The target is the sensor histidine kinase TmoS from Anaerolineae bacterium, possibly one domain of it.

Target sequence: MAKILIIEDADELRDMMTTLVERMGYEVIVAADGLEGVKMAKSDQPDLIILDLMMPVASGDLTLGYIRSTEGMKDIPVVVVSAHPSARAIAEKLEAYCIEKPFGFPELKKLIDRILQPQVEE

Starting binder, a 67-residue minibinder: PPDDEDEELEEMLEILGQVQQQVRQQMNEAAAQGDEEAVDLLYRVMRRLYKIYARIVLEYLRRRRRD

The two are predicted to dock like this:
Amino acid sequence: MAKILIIEDADELRDMMTTLVERMGYEVIVAADGLEGVKMAKSDQPDLIILDLMMPVASGDLTLGYIRSTEGMKDIPVVVVSAHPSARAIAEKLEAYCIEKPFGFPELKKLIDRILQPQVEE
Amino acid sequence: PPDDEDEELEEMLEILGQVQQQVRQQMNEAAAQGDEEAVDLLYRVMRRLYKIYARIVLEYLRRRRRD
């Protein structure tokens, strides 16, 4: 069973995402901030990271940048979930997927399934 | 059947979703104009709206596990 790390600093959002992703059939581990998330990505080696930070874009950018520059976790697929208009450009720059808030849960499920259970997707 | 509370939650989610989409549209327009202050303000509004949205989603999902 694939393991998904959710990095989200808002308790309510973290709980919502955990519930939704668990109902999709995945194991979830959670972090309340980018630093904790990077430590867990290194120690637990998740199959996918959902980066859902409600902080200024710079904090999410730094977290993703660190992941991409660190051996052992640089290739872990990342989905950036954000309402900020800069998030898509940052995700493209750092080779991450992007889902905008507000999003439909079927859209999120389709993306996660495609990444973790690919047929022809890279 | 006593699902009036479910209908109320669904209506709240629909309204909040529509408001969030309007705020997102305004934020995108402000970003296109380079108005970073407007983007920051609207982003702060969105963060608060989305926290409320999440609490309602959680309540709705928990109610669906009542059997």

Every structure here is modelled, and whether a substitution strengthens, weakens or keeps binding was likewise judged by computation, not by experiment.

## Y43M and Y53I

Take the starting design and make two substitutions in the binder's second helix, Y43M and Y53I. Does binding become more or less likely?

Neither: by the model, this variant is about as likely to bind as the starting design, which remains the best design so far. The binder's Tyr43 hydrogen-bonds to the backbone of the target's Leu53 and Met55 and rests on its His84. Met43 gives up those bonds but touches Met54, Ala83 and His84, so greasy contact may make up for lost polar contact. Tyr53 only grazes the target's Phe105, and Ile53 has no steady contact.

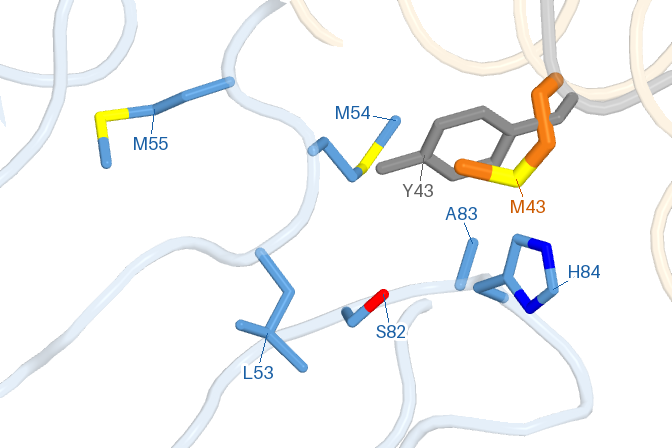
Y43M beside the target's Met54, Ala83 and His84, with the old side chain in gray, the new one in orange and the target's residues in blue. The close-ups each come from a single predicted structure, whose polar contacts are dashed; the text counts only contacts that most of the models share.

## Y43G and L58F

Now position 43 of the binder becomes glycine, and further along the same helix Leu58 becomes phenylalanine: Y43G and L58F. What follows?

The variant is less likely to bind, by the model, and is not carried forward. In the best design so far, Tyr43 holds the target's Leu53, Met55 and His84, while Leu58 lies against its Asp15 and Met16. Neither new residue is placed with confidence, so there are no new contacts to read. Glycine has no side chain to replace what tyrosine did, which may contribute, but the pair cannot be separated.

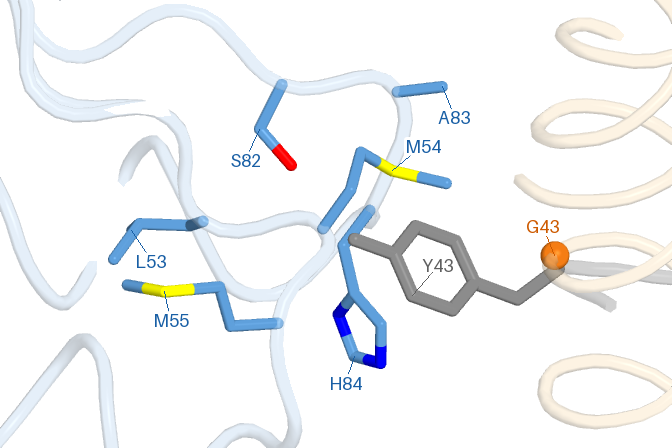
Y43G near the target's Leu53, Met55 and His84.

## R24H and Y43N

What if a charged residue on the binder's first helix and the tyrosine on its second both change, as R24H and Y43N?

By the model, the odds of binding hardly move, and the best design so far stays in place. Arg24 forms a salt bridge with the target's Glu100 and hydrogen-bonds to the backbone of Lys101. His24 still touches Glu100, and it gains contact with Ala83 and a hydrogen bond to that residue's backbone. Asn43 keeps only the contact with His84. The new contacts of His24 perhaps offset what is lost.

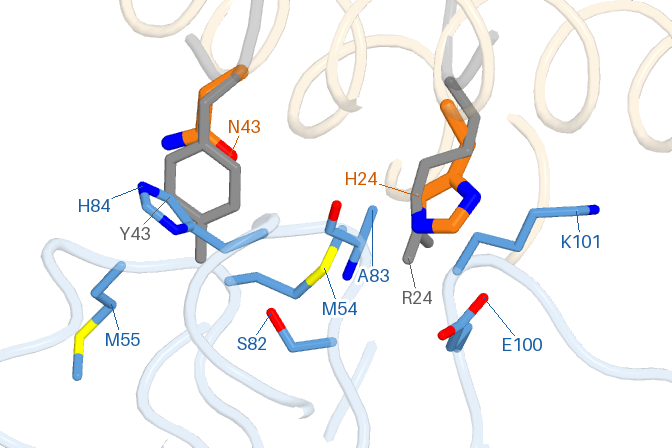
R24H and Y43N near the target's Ala83, His84, Glu100 and Lys101.

## Y53S and A54Q

Two neighbors on the binder's second helix change together: Y53S and A54Q. How does the design fare?

Much less likely to bind, by the model, so the variant is dropped. Ala54 sits against the target's Glu12, Leu13 and Met16, whereas Tyr53 makes only slight contact with Phe105. The model gives neither replacement a trustworthy position. Glutamine is far larger than alanine and may not fit where Ala54 does, though Y53S could share the blame.

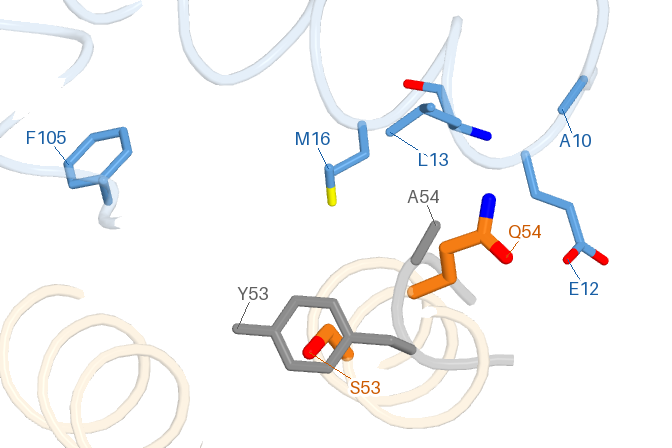
A54Q and Y53S near the target's Glu12, Leu13, Met16 and Phe105.

## A54H and V57Y

Suppose the same alanine becomes histidine, and one helical turn later Val57 becomes tyrosine: A54H and V57Y. Is that better tolerated?

It is not. The model again rates the variant much less likely to bind, and the best design so far is unchanged. Val57 lies against the target's Met16 and Phe105, next to the ground covered by Ala54. Both new side chains are much bulkier, and neither is placed reliably. Crowding is a reasonable inference, but which substitution matters more is left open.

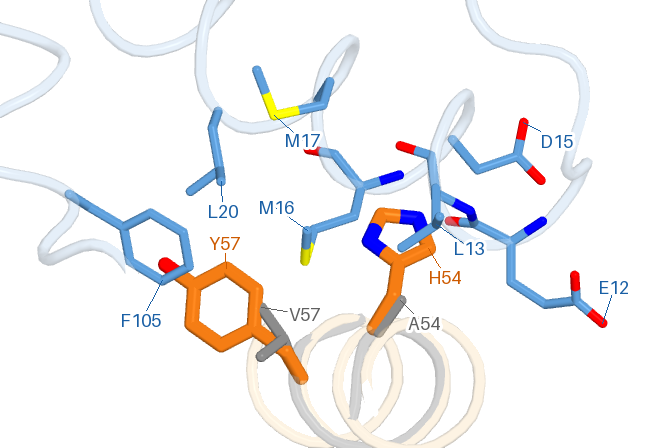
A54H and V57Y, laid onto the earlier design's pose, near the target's Leu13, Met16 and Phe105.

## Q20A and N28H

Turn to the binder's first helix, where Q20A trims one side chain and N28H exchanges another. What do they do?

This variant is more likely to bind, by the model, and becomes the best design so far. Ala20 keeps glutamine's contact with the target's Pro102. Asn28 barely reached Pro85, while His28 rests on it and hydrogen-bonds to Glu100. That added polar contact may help. Elsewhere, the binder's Arg55 gains a salt bridge with the target's Glu12, and Arg24 loses its hydrogen bond to the backbone of Lys101.

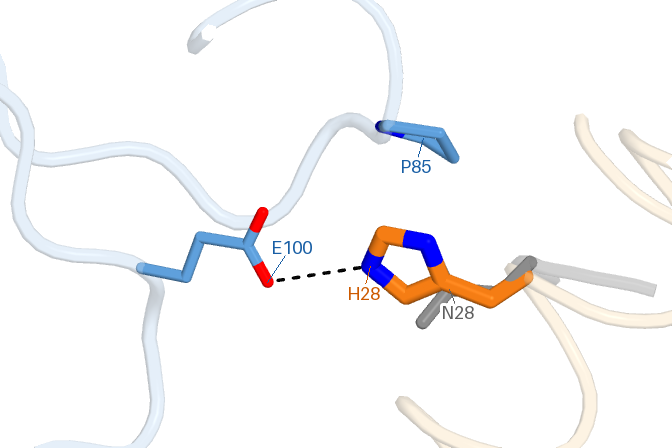
N28H beside the target's Pro85 and Glu100.

## M46W and L61F

With Ala20 and His28 in place, two larger aromatic residues enter the binder's second helix: M46W and L61F. Does the extra size help?

By the model it does not, since binding becomes less likely and the variant is set aside. Yet the contacts look healthy. Trp46 keeps the target's Ala83 and adds Lys101, and Phe61 still covers Thr19, Leu20 and Arg23, losing only a hydrogen bond from the binder's own backbone to Arg23. These contacts don't account for the drop.

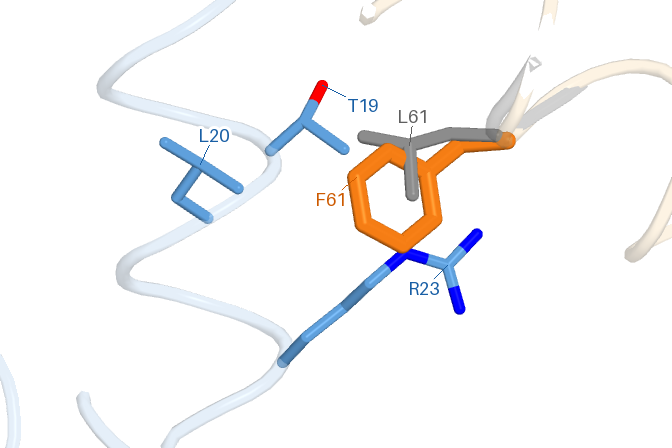
L61F near the target's Thr19, Leu20 and Arg23.

## K51R and L61S

What if one basic residue replaces another while position 61 of the binder becomes small and polar, as K51R and L61S?

The variant is about as likely to bind, by the model, and the best design so far stands. Arg51 keeps lysine's contact with the target's Leu13 and adds a salt bridge with Glu12. Ser61 does little more than brush Thr19 and Arg23, where Leu61 had covered Leu20 too. A gain in charge pairing may balance a loss of greasy contact.

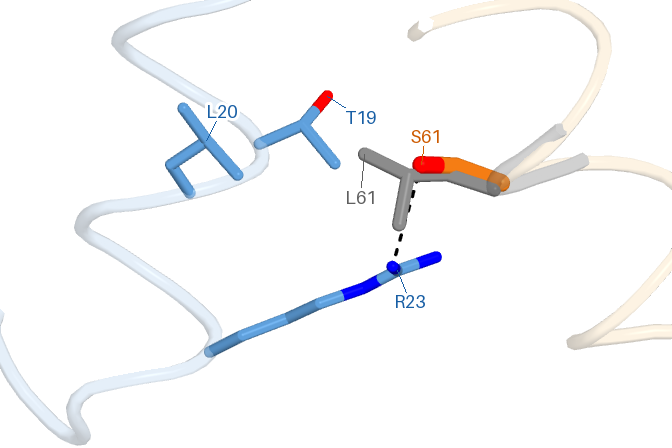
L61S near the target's Thr19, Leu20 and Arg23.

## Q21R and Y53R

Two arginines are introduced, one on each binder helix: Q21R and Y53R. What is the result?

Binding is less likely, by the model, and neither arginine is kept. In the best design so far, Gln21 touches the target's Pro102, and Tyr53 lies on Met16 and Phe105. The arginines have no confident placement. A charged side chain is a poor match for the greasy surface under Tyr53, which may be part of the reason.

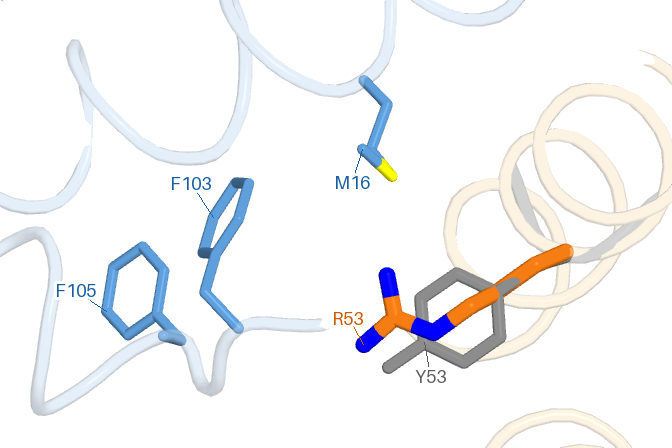
Y53R near the target's Met16, Phe103 and Phe105.

## Y50F and A54S

These are small changes on the binder's second helix: Y50F removes a hydroxyl, and A54S adds one. Do they matter?

They appear to, as the model finds the variant less likely to bind and the best design so far remains. Phe50 still touches the target's Lys101 and Pro102 but no longer Leu13. Ser54 keeps all of alanine's contacts, with Glu12, Leu13 and Met16. Serine's added polarity beside Leu13 and Met16 might cost something, but the contacts explain the drop only in part.

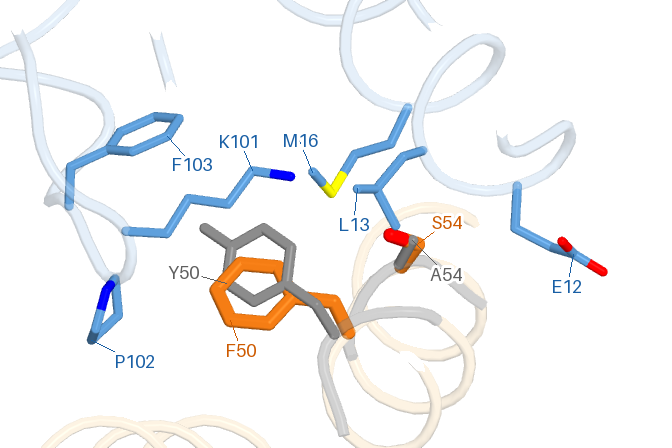
Y50F and A54S near the target's Glu12, Leu13, Met16, Lys101 and Pro102.

## R24S and Y50W

Arg24 on the binder's first helix now shrinks to serine while Tyr50 on the second grows to tryptophan: R24S and Y50W. Where does that leave the design?

About as likely to bind as before, by the model, so nothing is carried forward. Ser24 lacks the salt bridge to the target's Glu100 and only skims Lys101 and Pro102. Trp50 keeps Leu13, Lys101 and Pro102 and adds Phe103. Tyr53 and Leu61 also lose some contacts. The larger aromatic surface of tryptophan may be compensating for these losses.

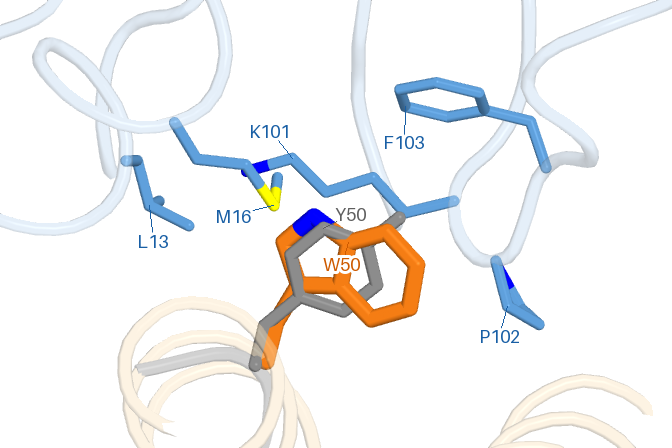
Y50W near the target's Leu13, Lys101, Pro102 and Phe103.

## G17M and A31Y

Two small residues on the binder's first helix become larger, as G17M and A31Y. Is the added bulk useful here?

Yes: this variant is more likely to bind, by the model, and is the new best design so far. Gly17 hardly met the target's Pro102, while Met17 rests on it. Ala31 touched only Pro85, while Tyr31 spans His84, Pro85 and Ser86. Arg24 loses its salt bridge with Glu100, and Tyr43 its hydrogen bond to the backbone of Met55. The broader contact from both new side chains plausibly outweighs this.

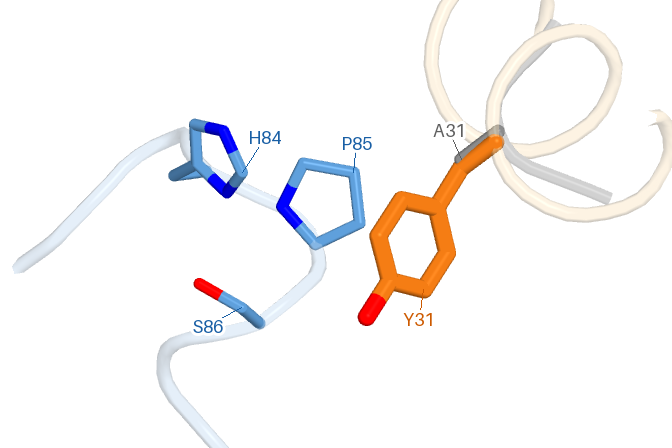
A31Y near the target's His84, Pro85 and Ser86.

## Y53N and L61M

Next, on the binder's second helix, an aromatic residue turns polar and one greasy residue replaces another: Y53N and L61M. What happens?

The variant is much less likely to bind, by the model, and is rejected. Met61 retains every contact of Leu61, with the target's Thr19, Leu20 and Arg23, including the hydrogen bond from the binder's backbone to Arg23. Asn53, by contrast, loses Phe105 and just grazes Met16. Suspicion therefore falls on the lost aromatic side chain, although neither substitution was tried alone.

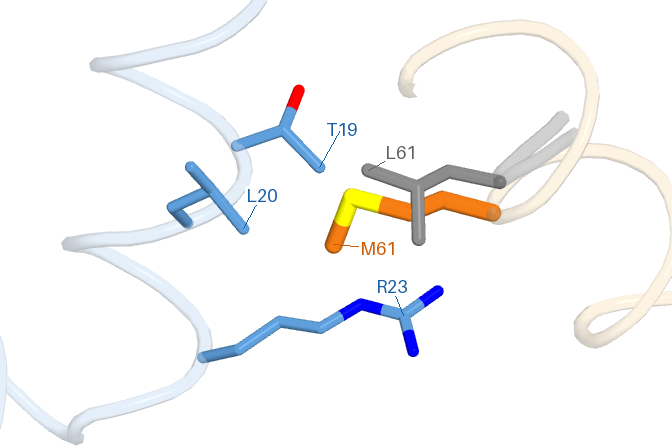
L61M near the target's Thr19, Leu20 and Arg23.

## R24S and R65D

Both substitutions now remove an arginine from the binder: R24S on the first helix and R65D near the end of the second. Does losing two positive charges hurt?

On the contrary, the variant is more likely to bind, by the model, and becomes the best design so far. Arg65 sat close to the target's Arg23, like charge against like, and Asp65 forms a salt bridge with it instead. That reversal is a likely source of the gain. Ser24 makes only faint contact with Lys101 and Pro102, and Leu61 loses Leu20 and its backbone hydrogen bond to Arg23.

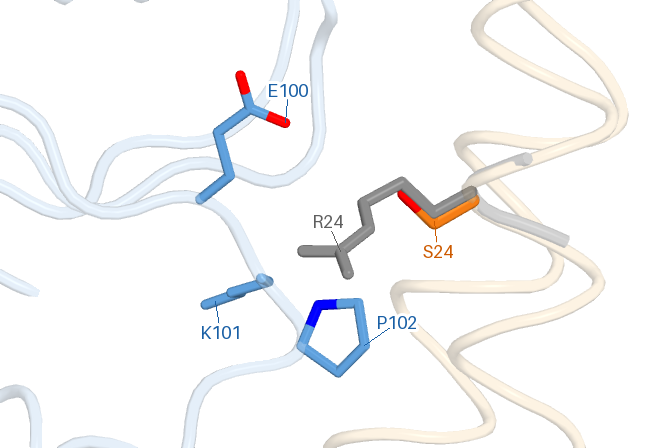
R24S near the target's Glu100, Lys101 and Pro102.

## Y50W and L61F

Two substitutions already seen apart now come together on the binder's second helix: Y50W and L61F. How do they do in this setting?

More likely to bind, by the model, and so carried forward as the best design so far. Trp50 keeps tyrosine's contacts with the target's Leu13, Lys101 and Pro102, and adds Met16 and Phe103. Leu61 had been left touching only Arg23, and Phe61 reaches Thr19 and Leu20 as well. Wider aromatic contact is the probable reason, shared between the two.

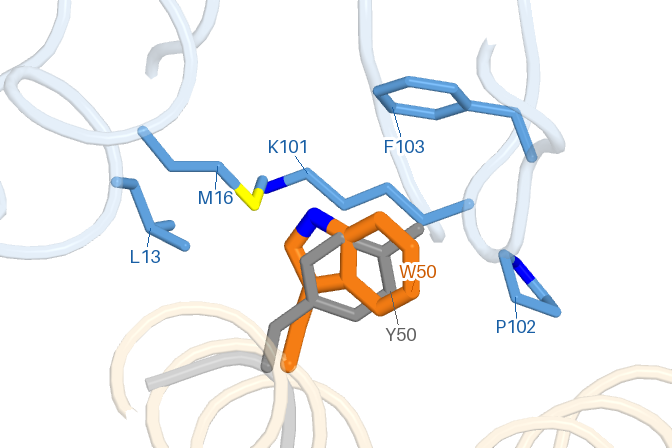
Y50W near the target's Leu13, Met16, Lys101, Pro102 and Phe103.

## M17E and L58E

Finally, a glutamate replaces a greasy residue on each binder helix: M17E and L58E. Can new polar contacts pay for the change?

Apparently not, because the variant is much less likely to bind, by the model, and the best design so far is kept. Glu58 still touches the target's Asp15 and Met16, and gains hydrogen bonds to Thr19 and to the backbone of Met16. Glu17 loses Pro102 and only skims Phe103, and Arg55 loses its salt bridge with Glu12. Placing negative charge beside Asp15 may be costly, but M17E could contribute too.

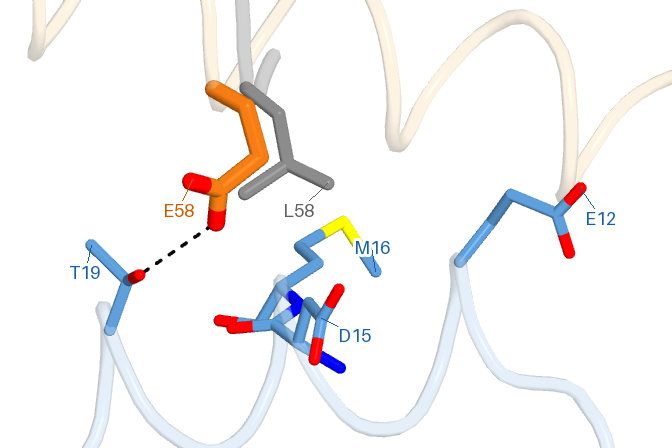
L58E near the target's Glu12, Asp15, Met16 and Thr19.

## The final design

The overall best is the variant that brought in Y50W and L61F. It also carries Q20A, N28H, G17M, A31Y, R24S and R65D, and is much more likely to bind than the starting design, by the model.

Final binder: PPDDEDEELEEMLEILMQVAQQVSQQMHEAYAQGDEEAVDLLYRVMRRLWKIYARIVLEYFRRRDRD

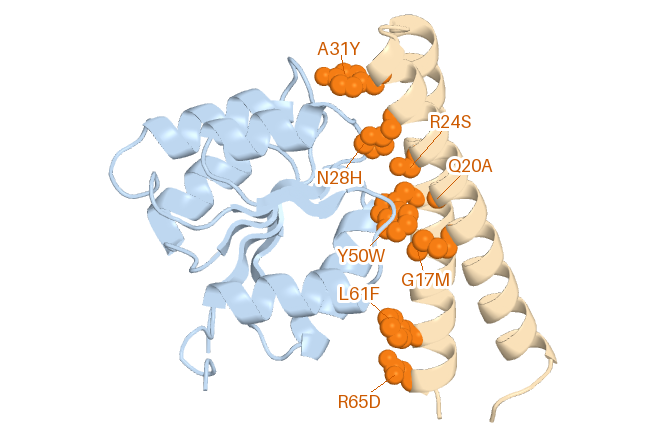
The whole final complex, with the target in pale blue, the binder in pale orange and the side chains that differ from the start as orange spheres.

## What this target wants from a binder

The predictions favor a greasy, closely fitted second helix. Position 54 should stay alanine: glutamine, histidine and serine all came with losses, though always beside another substitution. Val57 and Leu58 are best kept, as bulk at 57 and bulk or charge at 58 appeared only in losing pairs. Position 53 seems to need a greasy side chain against Met16 and Phe105, since isoleucine was tolerated, while serine, arginine and asparagine were not, again in pairs.

Around Leu13, Pro102 and Phe103, tryptophan at position 50 is favored. It held even once and was part of a gain once. Position 61 depends on its surroundings, as phenylalanine fell with M46W but rose with Y50W. Position 43 accepts methionine or asparagine, but glycine looks risky.

On the first helix, the predictions favor side chains that cover the target's prolines: methionine at 17, histidine at 28 and tyrosine at 31. Arg24 seems dispensable, despite its salt bridge to Glu100.

Charge should answer charge. An acid at position 65 suits the target's Arg23, and a base at 55 suits Glu12. What to avoid is charge on the greasy patches, bulk at position 54 and like charges face to face.